Mutations in a minibinder against a winged helix-turn-helix regulator

The target is a winged helix-turn-helix transcriptional regulator from Alphaproteobacteria.

Target sequence: MDDAHPLPSETGPDVKPGWSEVVGQGAFDPAFHEAGELVGRRWTGAIVRALFHGNVRFREIADAVPGLSDRTLSARLKELTAHGIVEGDPSGRGYRLTEKGRDLRLILIELAKWAHRWRDAPGG

Starting binder: PPSPSSREETKEFILEFLENDLEAAQKKYEELKAKGDPGDEPLMKTLKEMIEMTKRMIEKVEAQ

This is the structural model for those sequences.
Amino acid sequence: MDDAHPLPSETGPDVKPGWSEVVGQGAFDPAFHEAGELVGRRWTGAIVRALFHGNVRFREIADAVPGLSDRTLSARLKELTAHGIVEGDPSGRGYRLTEKGRDLRLILIELAKWAHRWRDAPGG
Amino acid sequence: PPSPSSREETKEFILEFLENDLEAAQKKYEELKAKGDPGDEPLMKTLKEMIEMTKRMIEKVEAQ
């Protein structure tokens, strides 16, 4: 008895298209859109910053980001991993930024500058 | 209404932000180095790269 297994029948890419391929890629860039949604969450910046400091174990990251629950951190780490920003260490040593994730920091710095500039009237 | 922070106030904030990042990463690097666990070598290499990146960012901001 043989287990069924996929046939090597392939004349073109067998890539599952995203919604952007269906609509076209004119002015809308799905990678930019997705990155914007990810970067815009407060926890993303804080988690990336904690990793940048070398806090790679789950507990270290959680301790570095006050107010972030373990459940939320776990979910955010999974999302960041799915986007290639973070990777897990197979040896169980925790998480680390990928090269893509380290590059994201440039954007987070500009966001921090913009946010600081426009946080008018915390005391007003 | 209060006006946005000045360019100088924002520059000072970002320098402090980056200097804190640098100090934290350097402290972690030294802690790992002192432990001497060979399993930490990939993290130590990554930290060193991030430390150098942060130093360059500080230099760029200071030059503005």
């Amino acid at each position: 008895m043989d287990d069924a297994h996929p046939l090597p029948s392939e004349t073109g890419p067998d890539v599952k298209p995203g919604w952007s391929e269906v609509v076209g890629q004119g002015a809308f860039d799905p990678a930019f859109h997705e990155a914007g949604e990810l970067v815009g969450r407060r926890w993303t910046g804080a988690i990336v910053r904690a990793l940048f400091h070398g806090n790679v174990r789950f507990r270290e990251i959680a301790d570095a980001v006050p107010g972030l629950s373990d459940r939320t951190l776990s979910a955010r780490l999974k999302e960041l991993t799915a986007h290639g920003i973070v990777e897990g260490d197979p040896s169980g040593r925790g998480y680390r930024l990928t090269e893509k994730g380290r590059d994201l920091r440039l954007i987070l710095i500009e966001l921090a500058k913009w946010a600081h500039r426009w946080r008018d009237a915390p005391g007003g | 209404p209060p006006s946005p922070s000045s360019r100088e106030e924002t520059k000072e904030f970002i320098l402090e932000f980056l200097e804190n990042d640098l100090e934290a990463a350097q402290k972690k690097y030294e802690e790992l180095k002192a432990k001497g666990d060979p399993g930490d070598e990939p993290l130590m290499k990554t930290l060193k790269e991030m430390i150098e990146m942060t130093k360059r960012m500080i230099e760029k901001v200071e030059a503005q």

All structures and binding outcomes here are computational predictions, and none has been measured.

The first variant changes binder Asp21 to Ala, and predicted binding is far weaker. In the starting design, this first-helix aspartate forms salt bridges with target Arg49 and Arg105 and a hydrogen bond to His53. Alanine can do neither, which probably explains why no reliable pose emerges. The starting design remains the incumbent, the best so far.

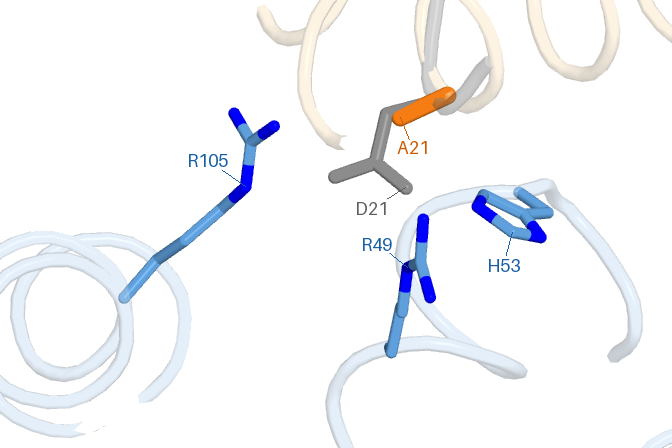
Asp21 to Ala overlaid on the earlier pose, with the old side chain gray, the new one orange, and target Arg49, His53 and Arg105 blue. Each close-up shows one of several predicted models, with close polar atoms joined by dashes; the text counts only contacts that most of the models share.

Changing Phe13 to Gln and Asp40 to Arg sharply lowers predicted affinity, leaving the placement uncertain. Phe13 lies against target Ala112 and His116, while loop residue Asp40 pairs with target Arg93. Either losing the aromatic surface or reversing the charge could be responsible.

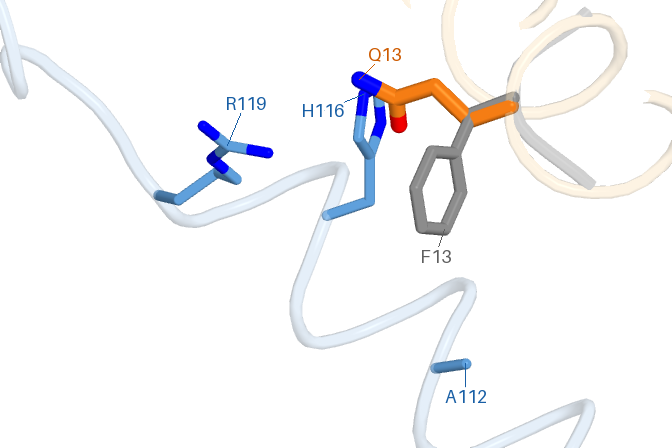
Phe13 to Gln overlaid on the earlier pose, near target Ala112, His116 and Arg119.

Ser5 to Ala, Pro42 to Asn, Leu43 to Ile and Met53 to Ala are together predicted to stabilize the complex. Ala5 loses serine's hydrogen bond to target His116 but holds Arg117 through its backbone. In the second helix, Asn42 grazes the target, Ile43 preserves the contact with target Val56, and Ala53 gives up packing on target Phe52 and Leu106. These contacts do not explain the gain, but all four mutations enter the incumbent.

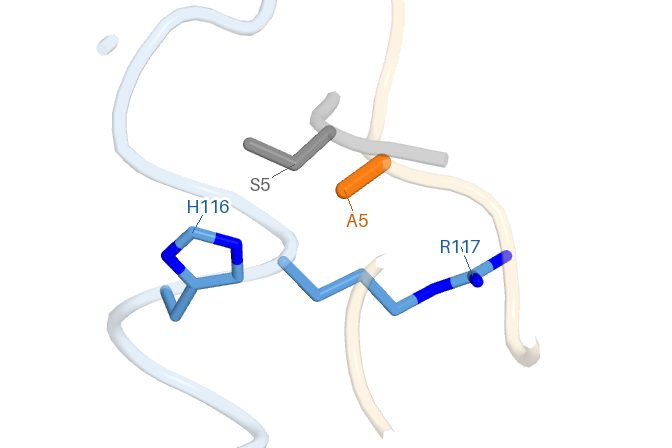
Ser5 to Ala beside target His116 and Arg117.

Leu18 to Ile leaves predicted affinity about level. Leucine only brushes target Arg105 and Ile109, and its isomer's firmer contact with Ile109 brings no evident benefit. Leu18 stays.

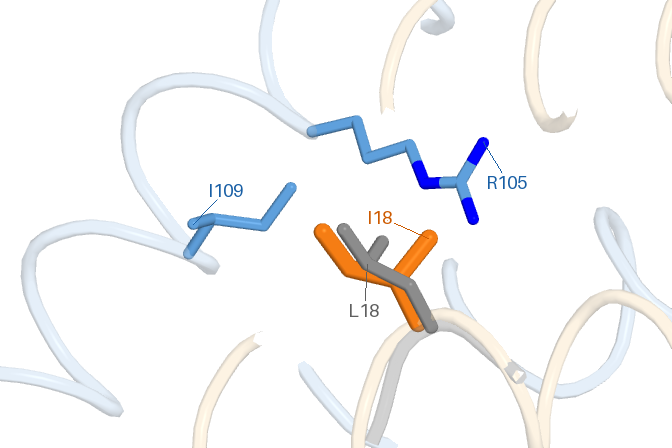
Leu18 to Ile beside target Arg105 and Ile109.

A variant combining Phe13 to Glu, Phe17 to Leu, Leu18 to Ile and Gln64 to Met is far inferior by the score. Glu13 trades packing on target Ala112 and His116 for a salt bridge with Lys113, and Leu17 leaves target Arg49 for Ile109. The pose shifts, and the binder's N-terminal loop loses its hold on target Arg117 and Trp118. Since Ile18 is neutral alone and Met64 makes no lasting contact, the lost aromatic rings are the likelier causes.

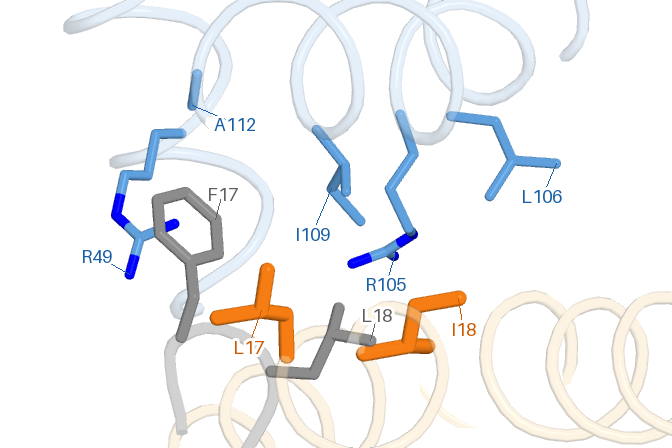
Phe17 to Leu and Leu18 to Ile, with target Arg49, Arg105, Ile109 and Ala112.

With Ala25 to Gly, predicted binding is essentially unchanged. The alanine only skims target Phe52 and His53, and glycine still skims His53, so the methyl group seems to matter little. The incumbent stands.

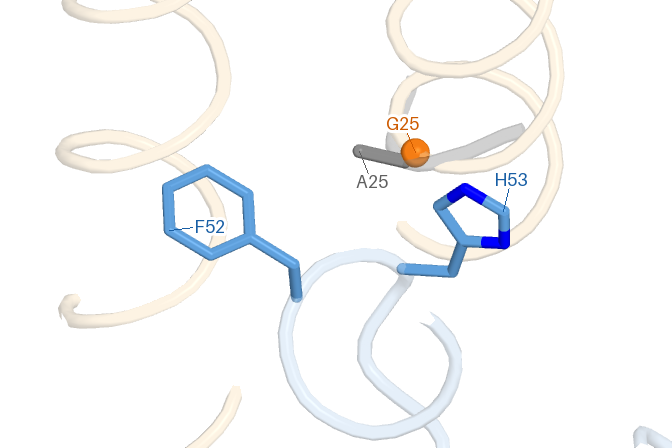
Ala25 to Gly near target Phe52 and His53.

Ala5 to Glu with Phe17 to Arg is expected to reduce affinity greatly. Arg17 still lies against target Arg49 and Ala112, but places a positive charge beside Arg49, which is plausibly repulsive. Glu5 also loses the backbone bonds to target Arg117, so neither mutation can be blamed alone.

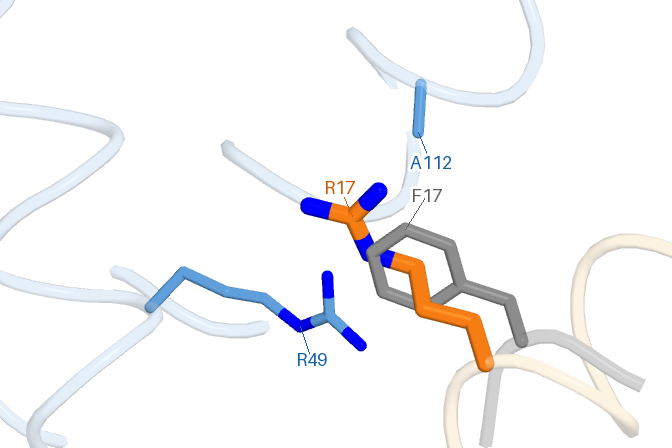
Phe17 to Arg beside target Arg49 and Ala112.

Predicted affinity falls when Met57 is changed to His. This second-helix methionine rests on target Arg105 and Ile109, whereas histidine reaches only Ile109. A rigid, polar ring may suit this surface less well than a flexible hydrophobic chain.

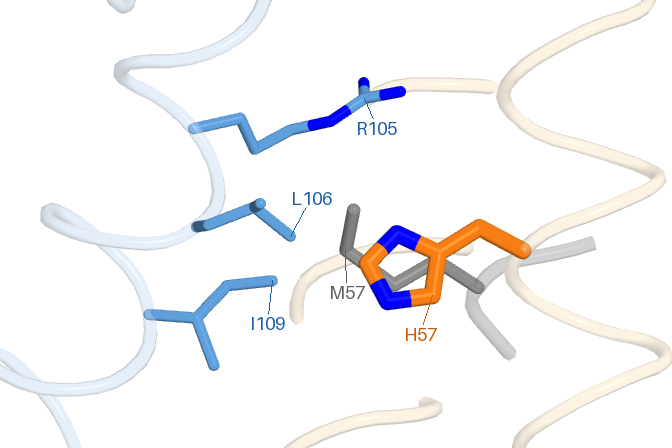
Met57 to His with target Arg105, Leu106 and Ile109.

Phe13 to Trp, Phe17 to His, Leu18 to Val and Asp21 to Ser together score about level with the incumbent, which is retained. Trp13 preserves the aromatic packing on target Ala112 and His116, while His17 and Val18 touch the target only lightly. Ser21 gives up the salt bridges but hydrogen-bonds to target Arg105 and the backbone of Phe52. Set against the alanine result, this suggests that hydrogen bonding can stand in for charge at position 21, at least alongside these other mutations.

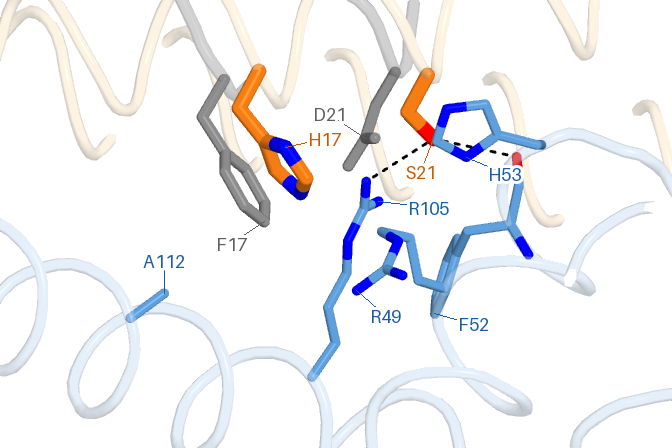
Asp21 to Ser and Phe17 to His, with target Arg49, Phe52, His53, Arg105 and Ala112.

Lys28 to Leu is predicted to destabilize the complex severely, and the binder finds no dependable pose. From the first helix, the lysine lies over target Gly54 and forms a salt bridge with Glu60. Leucine cannot replace that charge pair, which appears to be an important anchor.

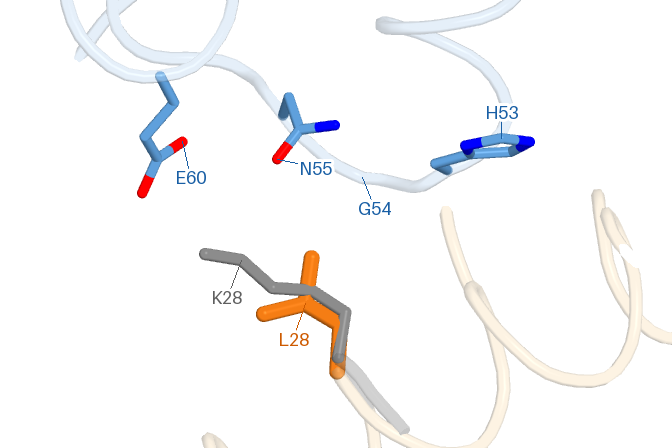
Lys28 to Leu overlaid on the earlier pose, near target His53, Gly54, Asn55 and Glu60.

For Met57 to Phe, predicted binding is weaker. The ring keeps methionine's contacts with target Arg105 and Ile109 and adds Leu106, while the distant binder Ala5 loses a hydrogen bond to target Arg117. The local contacts do not explain the decline, though histidine's similar result suggests that rings fit poorly here.

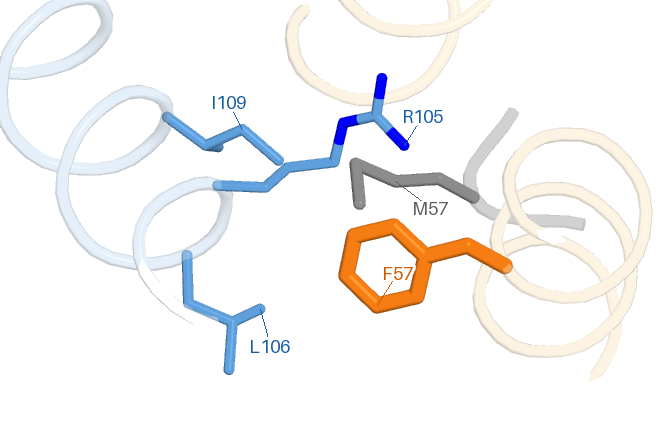
Met57 to Phe against target Arg105, Leu106 and Ile109.

Ala5 to Met is superior by the score and is carried forward. Unlike alanine, Met5 has no persistent target contact. The N-terminal loop instead engages through binder Pro1 on target Trp118 and binder Pro2 on target Arg117, while some packing on Trp118 and Lys113 is lost elsewhere. The benefit may come from this rearrangement, but the contacts leave the cause unclear.

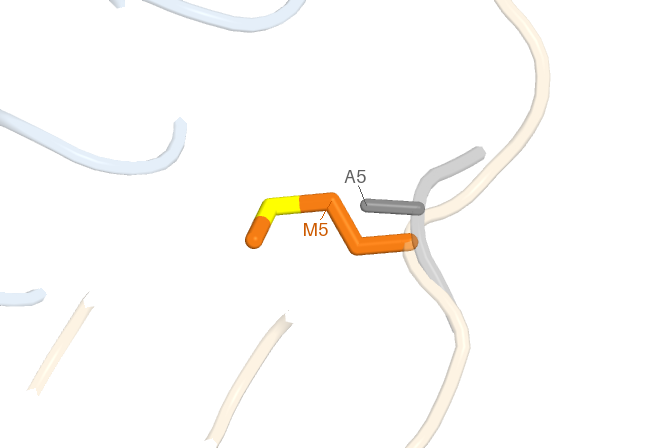
Ala5 to Met with the old binder overlaid on the new pose, and no target residue near enough to draw.

Combining Leu18 to Phe, Ala24 to Ile, Gly39 to Ser and Met57 to Gln makes predicted affinity fall steeply. The bulkier Phe18 and Ile24 keep their predecessors' partners, target Arg105 and Ile109 for the former and His53 for the latter. Ser39 meets target Arg93, but Gln57 loses contact with Arg105, and binder Asn20 loses its hydrogen bonds to target Arg49 and His53. Crowding along the first helix and added polarity at 57 are both possible causes.

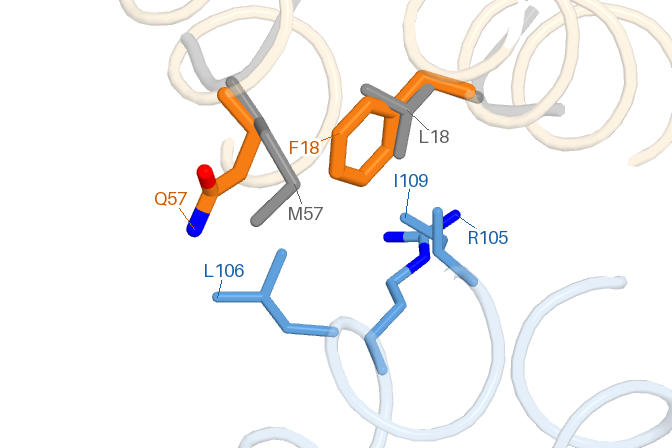
Leu18 to Phe and Met57 to Gln, with target Arg105, Leu106 and Ile109.

Pro4 to Lys, Phe13 to Asp, Leu18 to Asp and Thr54 to Glu give much weaker predicted binding, with no trustworthy pose. Charges replace the nonpolar groups on target Arg117, on Ala112 and His116, and on Ile109, as well as the hydroxyl bonded to Arg105. Although this face of the target is rich in basic residues, acids apparently cannot simply substitute for packing.

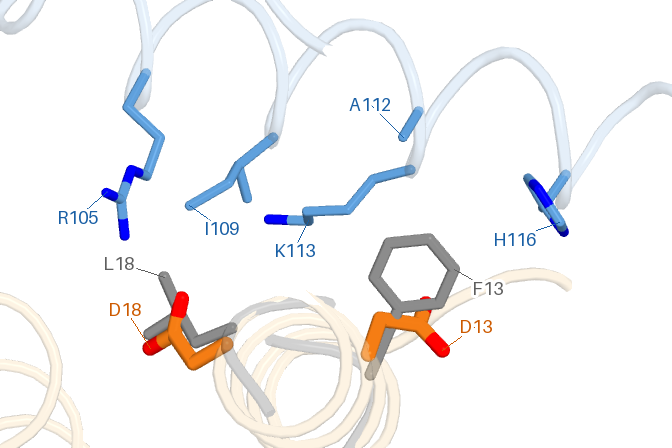
Phe13 to Asp and Leu18 to Asp overlaid on the earlier pose, near target Arg105, Ile109, Ala112, Lys113 and His116.

Thr46 to Asp with Met50 to Phe, both in the second helix, is expected to enhance affinity, and the pair joins the incumbent. Asp46 turns simple contact with target Arg96 into a salt bridge. Where methionine touches target Leu51 and Phe52, the broad ring of Phe50 meets Phe52, His53 and Arg105. Binder Met5 also gains backbone bonding to target Arg117. Both mutations look complementary to their sites, but their contributions are not separated.

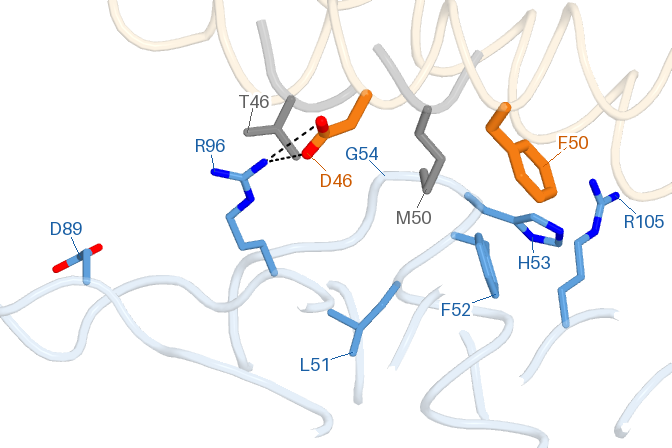
Met50 to Phe and Thr46 to Asp, with target Leu51, Phe52, His53, Arg96 and Arg105.

Leu18 to Met is inferior by the score. Methionine settles against target Ile109, where leucine makes only glancing contact with Ile109 and Arg105. That does not explain the loss, although the tolerance of isoleucine and valine hints at a preference for compact, branched side chains.

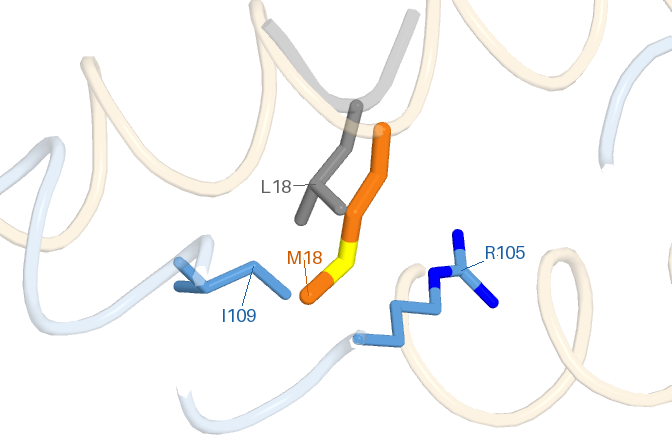
Leu18 to Met beside target Arg105 and Ile109.

Ile14 to Met, Phe17 to Leu, Gly39 to Glu and Lys45 to Ile produce no appreciable change in predicted binding and are not adopted. Met14 stays on target Lys113, Leu17 moves from target Arg49 and Ala112 to Ile109, Glu39 gains a salt bridge with target Arg93, and Ile45 makes no stable contact. Gains and losses may cancel. Leucine's tolerance at 17 here points toward Glu13 as the main problem in the earlier variant containing both.

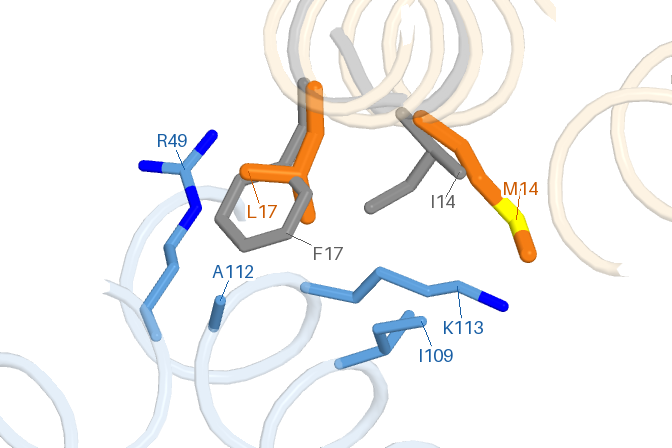
Phe17 to Leu and Ile14 to Met, with target Arg49, Ile109, Ala112 and Lys113.

Pro1 to Ser, Ala24 to Ser, Phe50 to Asn and Thr54 to Glu are predicted to destabilize the complex markedly. The serines touch target Pro122 and His53, respectively. Asn50 hydrogen-bonds to target Arg102 and the Phe52 backbone, and Glu54 upgrades threonine's hydrogen bond with target Arg105 to a salt bridge. However, the ring's packing on His53 and Arg105 is gone, as is the backbone bond from binder Phe17 to target Arg49. The new polar contacts may not repay those losses and the cost of shedding water.

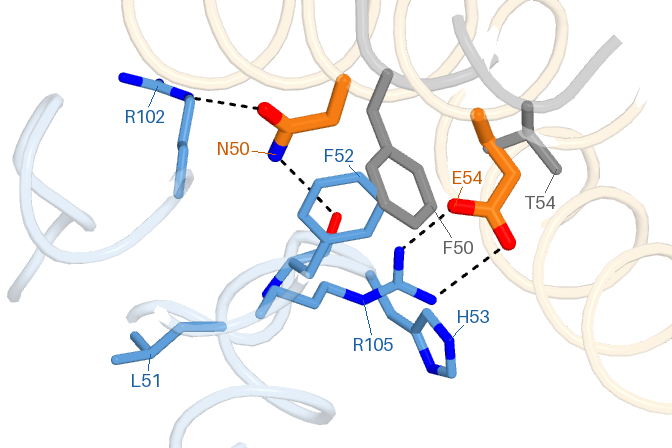
Phe50 to Asn and Thr54 to Glu, with target Phe52, His53, Arg102 and Arg105.

Predicted affinity holds roughly steady with Met57 to Leu. Leucine touches only target Leu106, whereas methionine also reaches Arg105 and Ile109, so aliphatic character seems to matter more than reach. Met57 is retained.

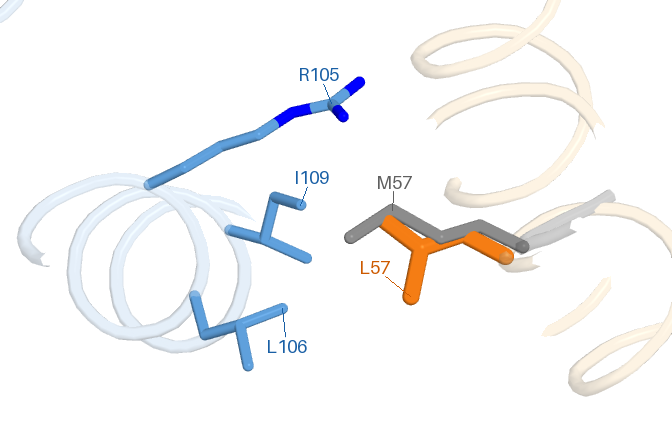
Met57 to Leu with target Arg105, Leu106 and Ile109.

The best design overall carries Met5, Asn42, Ile43, Asp46, Phe50 and Ala53. It is far superior to the starting binder by the score, and its interface is predicted with confidence.

Final binder: PPSPMSREETKEFILEFLENDLEAAQKKYEELKAKGDPGDENIMKDLKEFIEATKRMIEKVEAQ

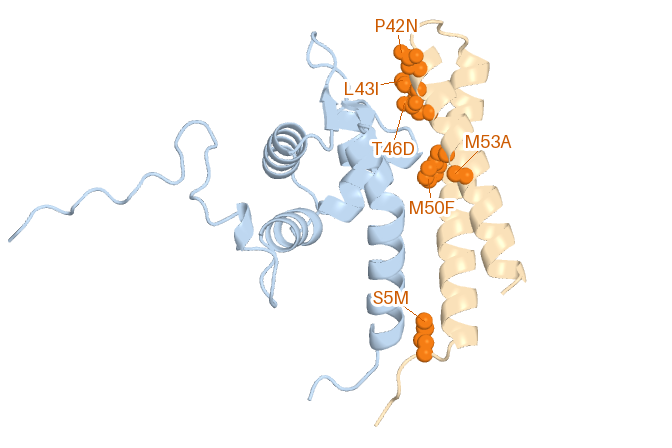
The final complex, with the target pale blue, the binder pale orange and side chains that differ from the start as orange spheres.

For this target, the predictions favor precise polar anchors set among hydrophobic contacts. The clearest anchors are binder Asp21, facing target Arg49, His53 and Arg105, and binder Lys28, paired with target Glu60. Variants containing multiple mutations also support an aromatic residue at binder 13 over target Ala112 and His116, Phe50 against target Phe52 and His53, and Asp46 opposite target Arg96. Binder 57 favors methionine or leucine, 18 a branched aliphatic residue, and 5 methionine over alanine, in a loop running along target Arg117 and Trp118.

The predictions disfavor nonpolar replacements at binder 21 and 28, histidine or phenylalanine at 57, and methionine at 18. Less certainly, they argue against a positive charge at 17 and against trading the rings at 13 and 50 for polar groups, even when a new salt bridge or hydrogen bond results.